# A nanobody against a Bacteroides glycosyltransferase

The surface this nanobody covers is a β-strand, the loop that follows it and the helices on either side, all on a family 2 glycosyltransferase from Bacteroides. It offers backbone groups for hydrogen bonding amid a mixture of charged and nonpolar side chains.

Target sequence: SPLISVIVPVYNAENYVAKTIDSVLDQTYRNFELILVDDGSEDQTKDILIKYASLHSRIKLICQSNQGQNRARETGANMAAGEYLFFLDADDLIKPLTLQALVDSSDNCRSDLVVSNIFL

Starting binder: EVQLVESGGGVVQPGGSLRLSCAASGFTFSDYIMYWYRQAAGIERELIAYIEWDGSTTYVDSVKGRFTISRDNSENTMYLQMNSLRAEDTGLYYCARGGGPNDVYWVNAEYIDHWGQGTLVTVSS

Modelled complex:
């Protein structure tokens, strides 16, 4: 089972990031790491992210000064350990079978170079 | 060599206060994010609070409003003022150094690069 790095750039998302994180934690495919990149949030976002990281060993939290969404994605990608990268916006939800479907799709490909950037 | 030396631990009754200190040497203290972690028996080290190079502070929910982290860059020292102490605050308190002069840092304990020896805080009636 390949490791999937789910990368979520986060900025001032206090009202919705918890639901997004929960949708990743609820995935039926279990071999993932969730990398949250706080891009210098000024609201209660960082407090929420710290709480999740303290409760779930698969959640890894990186903080940076505000440099924009693309830079935050790059930061997460540079530190990811997964065979596959999956980018998810902090206000998007994924269905419970989303990561399993990604793995199933890559198994049907002729190439082992499938890199999923569903939201690029 | 990098050294972090904690002091100020002790035995205190519930509701009491303690002030911990962390004396730092061997590096440019003002360039680093400094952390307090604690470890209760049988539990992994848990983050309590950290303070960035510019003085910005972050606390976990369980200590917000009761603990205050501060730093004195001229004395290469970080502090933790602990008020309204509870039995669950009992543990070994560690000073830690994390992210250096770049603005990207991990929050998870496994990426901390230097730890002090710890100072014991016991809250008992």
């Amino acid at each position: 089972s390949p490791l999937i790095s789910v990368i979520v750039p986060v900025y001032n998302a206090e009202n919705y990031v918890a639901k997004t994180i929960d949708s990743v934690l609820d995935q039926t495919y279990r071999n993932f790491e969730l990398i949250l990149v706080d891009d210098g949030s000024e609201d209660q976002t960082k407090d929420i992210l710290i709480k999740y990281a303290s409760l779930h060993s698969r959640i890894k939290l990186i903080c940076q000064s505000n440099q924009g969404q693309n830079r935050a994605r790059e930061t997460g990608a540079n530190m990811a350990a997964g065979e596959y990268l999956f980018f998810l916006d902090a206000d998007d939800l994924i269905k419970p079978l989303t990561l399993q479907a990604l793995v199933d799709s890559s198994d049907n490909c002729r190439s082992d170079l499938v890199v999923s950037n569903i939201f690029l | 060599e990098v050294q972090l030396v904690e002091s100020g631990g002790g035995v205190v009754q519930p509701g009491g206060s303690l002030r911990l200190s962390c004396a730092a040497s061997g590096f440019t203290f003002s360039d680093y994010i400094m952390y307090w972690y604690r470890q209760a028996a049988g539990i992994e080290r848990e983050l309590i609070a950290y303070i960035e190079w510019d003085g910005s502070t972050t606390y976990v929910d369980s200590v917000k409003g009761r603990f205050t982290i501060s730093r004195d860059n001229s004395e290469n020292t970080m502090y933790l003022q602990m008020n309204s102490l509870r039995a669950e605050d009992t543990g070994l308190y560690y000073c830690a150094r994390g992210g250096g002069p770049n603005d990207v840092y991990w929050v998870n304990a496994e990426y901390i690069d230097h730890w002090g020896q710890g100072t014991l805080v016991t809250v008992s009636s």

Residues are numbered sequentially along each chain, not by an antibody scheme. Every mutation is made in the binder, and each mutant is built on and compared with the incumbent, the best design so far. The structures are models, and the effects on binding are estimates that no experiment has tested.

## 1. Tyr105Asn

Problem: Tyr105, in CDR3, hydrogen-bonds to target Lys46 and rests against Cys63, pairing with its backbone. Is Tyr105Asn a better binder, a worse binder, or equivalent?

Solution: A far worse binder, by prediction. No reliable pose emerges, perhaps because a small polar amide cannot replace the ring's packing.

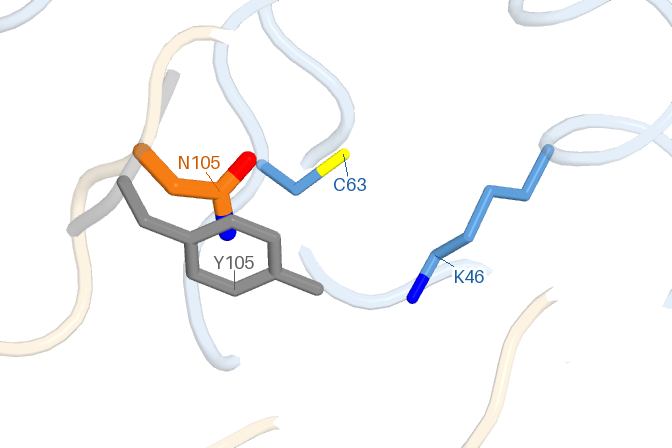
Tyr105Asn, with the old side chain gray, the new one orange, and target Lys46 and Cys63 blue. In every panel, a dashed line is a polar contact in that particular model; the discussion ignores those that don't recur across predictions.

## 2. Asp103Tyr

Problem: Asp103, in CDR3, hydrogen-bonds to target Ser65 and Gln67. Good or bad for binding: Asp103Tyr?

Solution: Very bad, in the model. The binder finds no convincing placement; tyrosine may be too bulky beside this target loop.

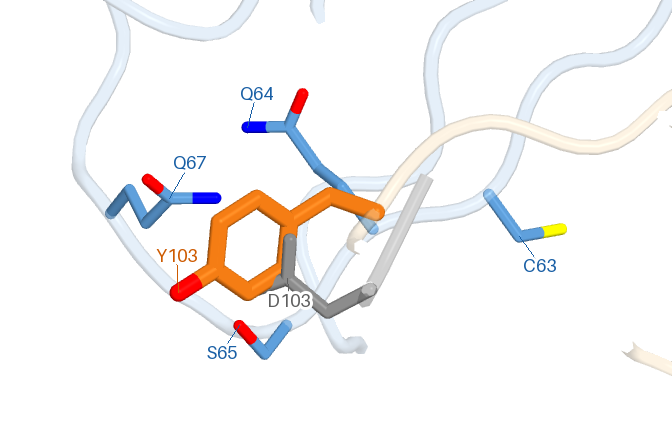
Asp103Tyr beside target Cys63, Gln64, Ser65 and Gln67.

## 3. Val104Pro

Problem: Val104, in CDR3, only grazes target Ile62, Cys63, Gln64 and Thr75. Does Val104Pro weaken or strengthen binding?

Solution: It greatly strengthens predicted binding and becomes the incumbent. Proline settles against Thr75 and Met79 on a target helix, although Asp103 loses its hydrogen bond to target Ser65. The ring probably improves the fit while stiffening CDR3.

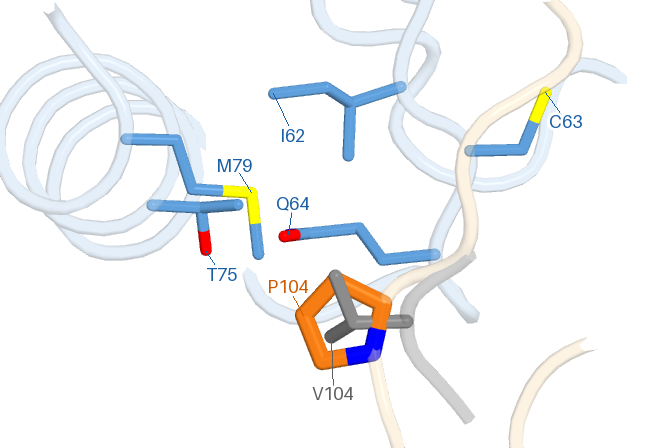
Val104Pro among target Ile62, Cys63, Gln64, Thr75 and Met79.

## 4. Tyr105His

Problem: Tyr105 still leans on target Cys63 and pairs with its backbone. After Tyr105His, does the binder attach better than before?

Solution: No, it is predicted to attach far less well. Histidine keeps those contacts and adds a hydrogen bond to the Cys63 backbone, while Asp103 regains target Ser65. The contacts don't explain the loss; a smaller, more polar ring may suit this spot poorly.

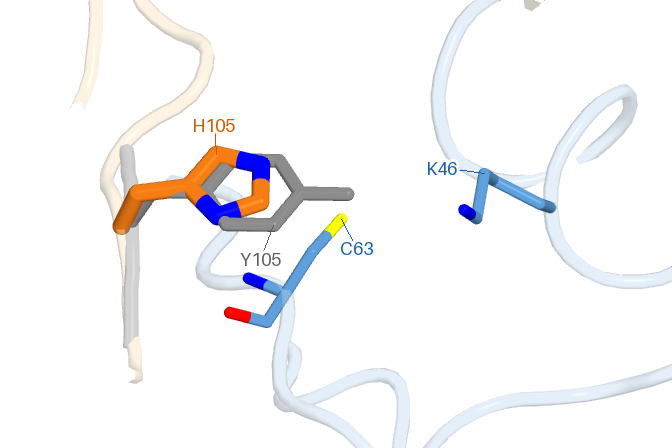
Tyr105His beside target Lys46 and Cys63.

## 5. Val107Ile

Problem: Val107, in CDR3, lies against target Leu61, their backbones hydrogen-bonded. Evaluate Val107Ile: better binder, worse binder, or equivalent?

Solution: A better binder, as computed, and the new incumbent. Isoleucine keeps both contacts and reaches target Cys63, while Trp106 gains contact with target Leu61. The extra carbon probably fills nonpolar space along the strand.

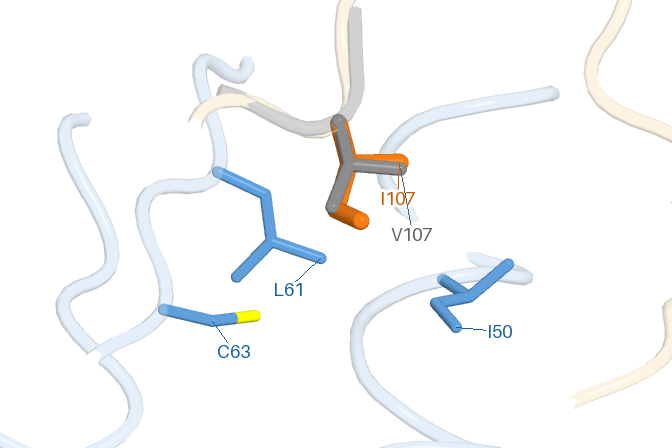
Val107Ile near target Ile50, Leu61 and Cys63.

## 6. Asn102Thr

Problem: Asn102, in CDR3, makes no lasting contact with the target. Good or bad for binding: Asn102Thr?

Solution: Very bad, by prediction. Threonine makes none either, but Asp103 gains contacts with target Gln64 and Ser65, and Trp106 leaves target Leu61. A branched side chain may reshape the binder's loop.

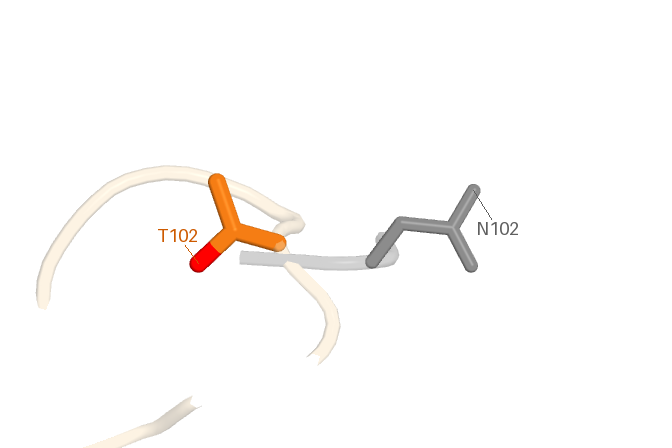
Asn102Thr, with the old binder laid onto the new pose and no target residue close enough to draw.

## 7. Asn108Gln

Problem: Asn108, in CDR3, hydrogen-bonds to the target backbone at Ile59 and Leu61 and touches Lys60. Does Asn108Gln weaken or strengthen binding?

Solution: It sharply weakens modelled binding. Glutamine makes the same contacts, but Trp106 comes away from target Lys60. Accommodating the longer side chain may displace the loop.

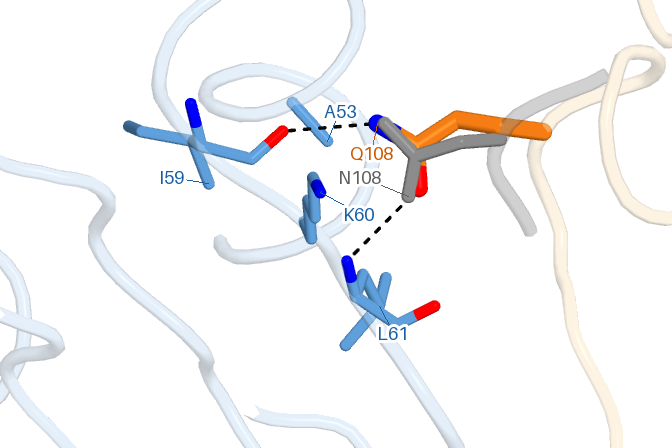
Asn108Gln beside target Ala53, Ile59, Lys60 and Leu61.

## 8. Glu110Tyr

Problem: Glu110, in CDR3, can form a salt bridge with target Lys60. After Glu110Tyr, does the binder attach better?

Solution: No, it is expected to attach much less well, and no dependable pose appears. Losing the negative charge, adding bulk, or both could be responsible.

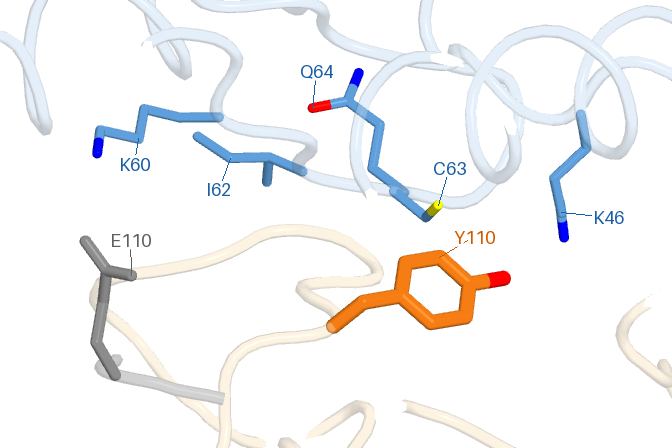
Glu110Tyr laid onto the earlier design's pose, near target Lys46, Lys60, Ile62, Cys63 and Gln64.

## 9. Ile33Val

Problem: Ile33, in CDR1, has no consistent partner on the target. Evaluate Ile33Val: better binder, worse binder, or equivalent?

Solution: A better binder in the model, so it becomes the incumbent. Valine has no partner either, and the contacts leave the gain unexplained.

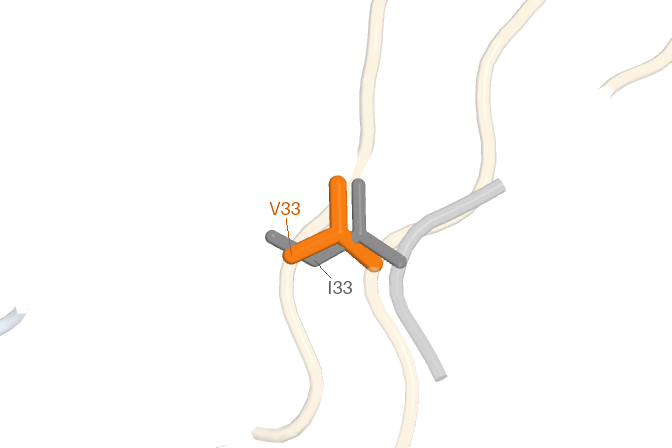
Ile33Val, with no target residue close enough to draw.

## 10. Tyr105Val

Problem: Tyr105 hydrogen-bonds to target Lys46 and meets Cys63 through packing and backbone pairing. Good or bad for binding: Tyr105Val?

Solution: Very bad, as computed. Valine keeps only the backbone bond. Pro104 gains target Ile62, but binder Leu47, Glu52 and Trp106 lose target Ile50, Lys46 and Lys60, respectively. The ring probably supports the surrounding interface.

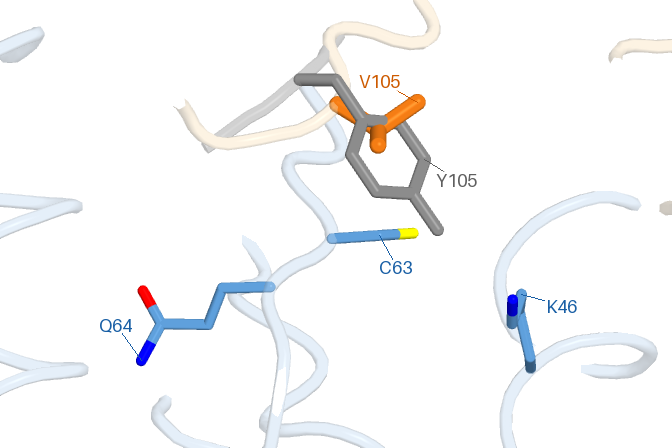
Tyr105Val beside target Lys46, Cys63 and Gln64.

## 11. Tyr59Phe

Problem: Tyr59, in CDR2, just brushes target Asp47. Does Tyr59Phe weaken or strengthen binding?

Solution: Neither; predicted binding is about steady, and the incumbent stays. Phenylalanine brushes Asp47 too, though Trp106 loses target Lys60. The hydroxyl seems to contribute little.

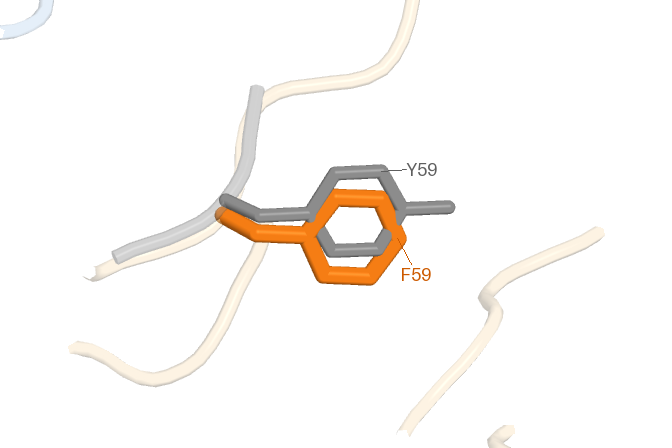
Tyr59Phe, with no target residue near enough to show.

## 12. Asn108Tyr

Problem: Asn108 bridges the target backbone at Ile59 and Leu61, alongside Lys60. After Asn108Tyr, does the binder attach better?

Solution: No, it is predicted to attach far less well. The model cannot place it reliably, suggesting that a large ring cannot fit where the short amide does.

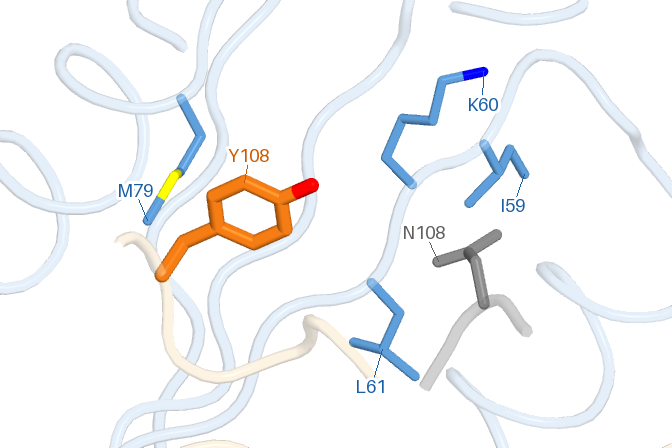
Asn108Tyr laid onto the earlier design's pose, near target Ile59, Lys60, Leu61 and Met79.

## 13. Pro104Val

Problem: Pro104 sits against target Thr75. Evaluate the reversion Pro104Val: better binder, worse binder, or equivalent?

Solution: A far worse binder, by prediction. Valine again only skims the surface, and Trp106 loses target Leu61. Proline's fit and rigidity apparently still matter alongside the later mutations.

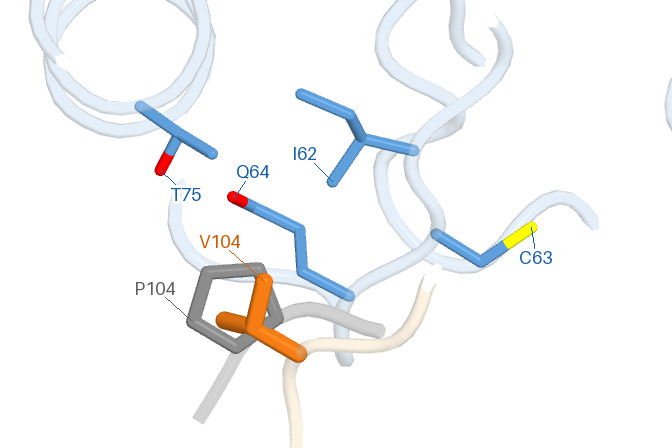
Pro104Val among target Ile62, Cys63, Gln64 and Thr75.

## 14. Tyr105Phe

Problem: Tyr105 offers its hydroxyl to target Lys46 while lying against Cys63. Good or bad for binding: Tyr105Phe?

Solution: Neither good nor bad in the model, so tyrosine stays. Phenylalanine keeps the Cys63 packing and backbone bond; the Lys46 bond disappears, as does Trp106's contact with target Lys60. Set beside asparagine, histidine and valine, this suggests that the six-membered ring matters more than the hydroxyl.

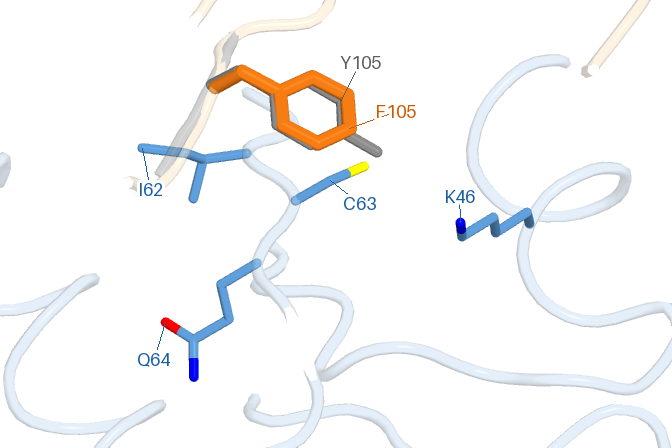
Tyr105Phe beside target Lys46, Ile62, Cys63 and Gln64.

## 15. Asn108Gly

Problem: Asn108's side chain holds the target backbone at Ile59 and Leu61. Does Asn108Gly weaken or strengthen binding?

Solution: It greatly weakens predicted binding. Glycine keeps no stable contact. Binder Leu47, Trp106 and Tyr111 lose packing, while Asp103 gains target Gln64 and Ser65. Without its amide anchor, the loop probably shifts.

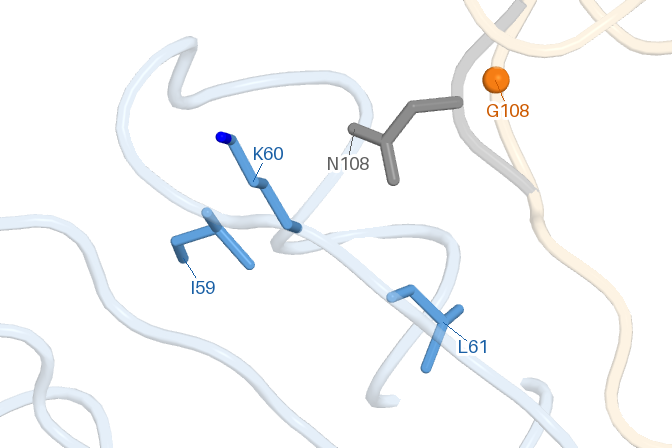
Asn108Gly beside target Ile59, Lys60 and Leu61.

## What this target wants

The best design carries Ile33Val/Val104Pro/Val107Ile. It is predicted to bind far better than the start, with a confidently modelled interface.

Final binder: EVQLVESGGGVVQPGGSLRLSCAASGFTFSDYVMYWYRQAAGIERELIAYIEWDGSTTYVDSVKGRFTISRDNSENTMYLQMNSLRAEDTGLYYCARGGGPNDPYWINAEYIDHWGQGTLVTVSS

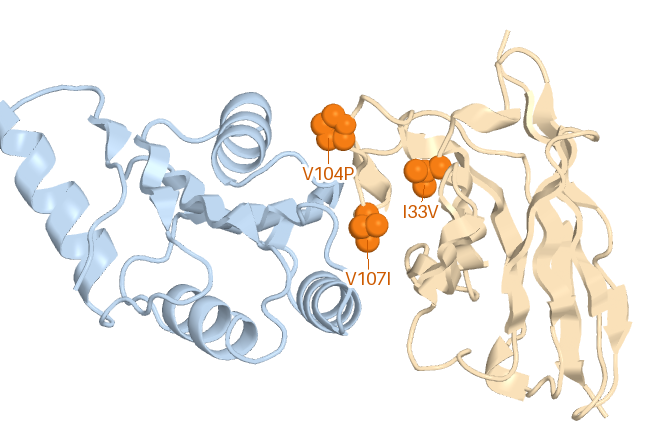
The final complex, with the target pale blue, the binder pale orange and the side chains of Ile33Val/Val104Pro/Val107Ile as orange spheres.

The predictions favor a CDR3 that pairs with the target strand, backbone to backbone, through binder positions 105 and 107. They favor proline at 104 against target Thr75, tyrosine or phenylalanine at 105 over Cys63, isoleucine at 107 across Leu61 and Cys63, and asparagine at 108 to hold the strand's backbone. Away from the interface, they prefer valine to isoleucine at binder position 33.

Binder Trp106 covers target Lys60, Leu61, Ile62 and Met79. Around it, binder Glu52 and Lys64 form salt bridges with target Lys46 and Asp47, while binder Leu47 and Tyr111 touch target Ile50 and Lys60. None of these binder positions is varied, so their preferences remain open.

The predictions disfavor smaller or more polar replacements for the benzene ring at 105, lengthening or removing the amide at 108, threonine at 102, and tyrosine at 103 or 110. Fit along the strand appears to matter more than an extra hydrogen bond.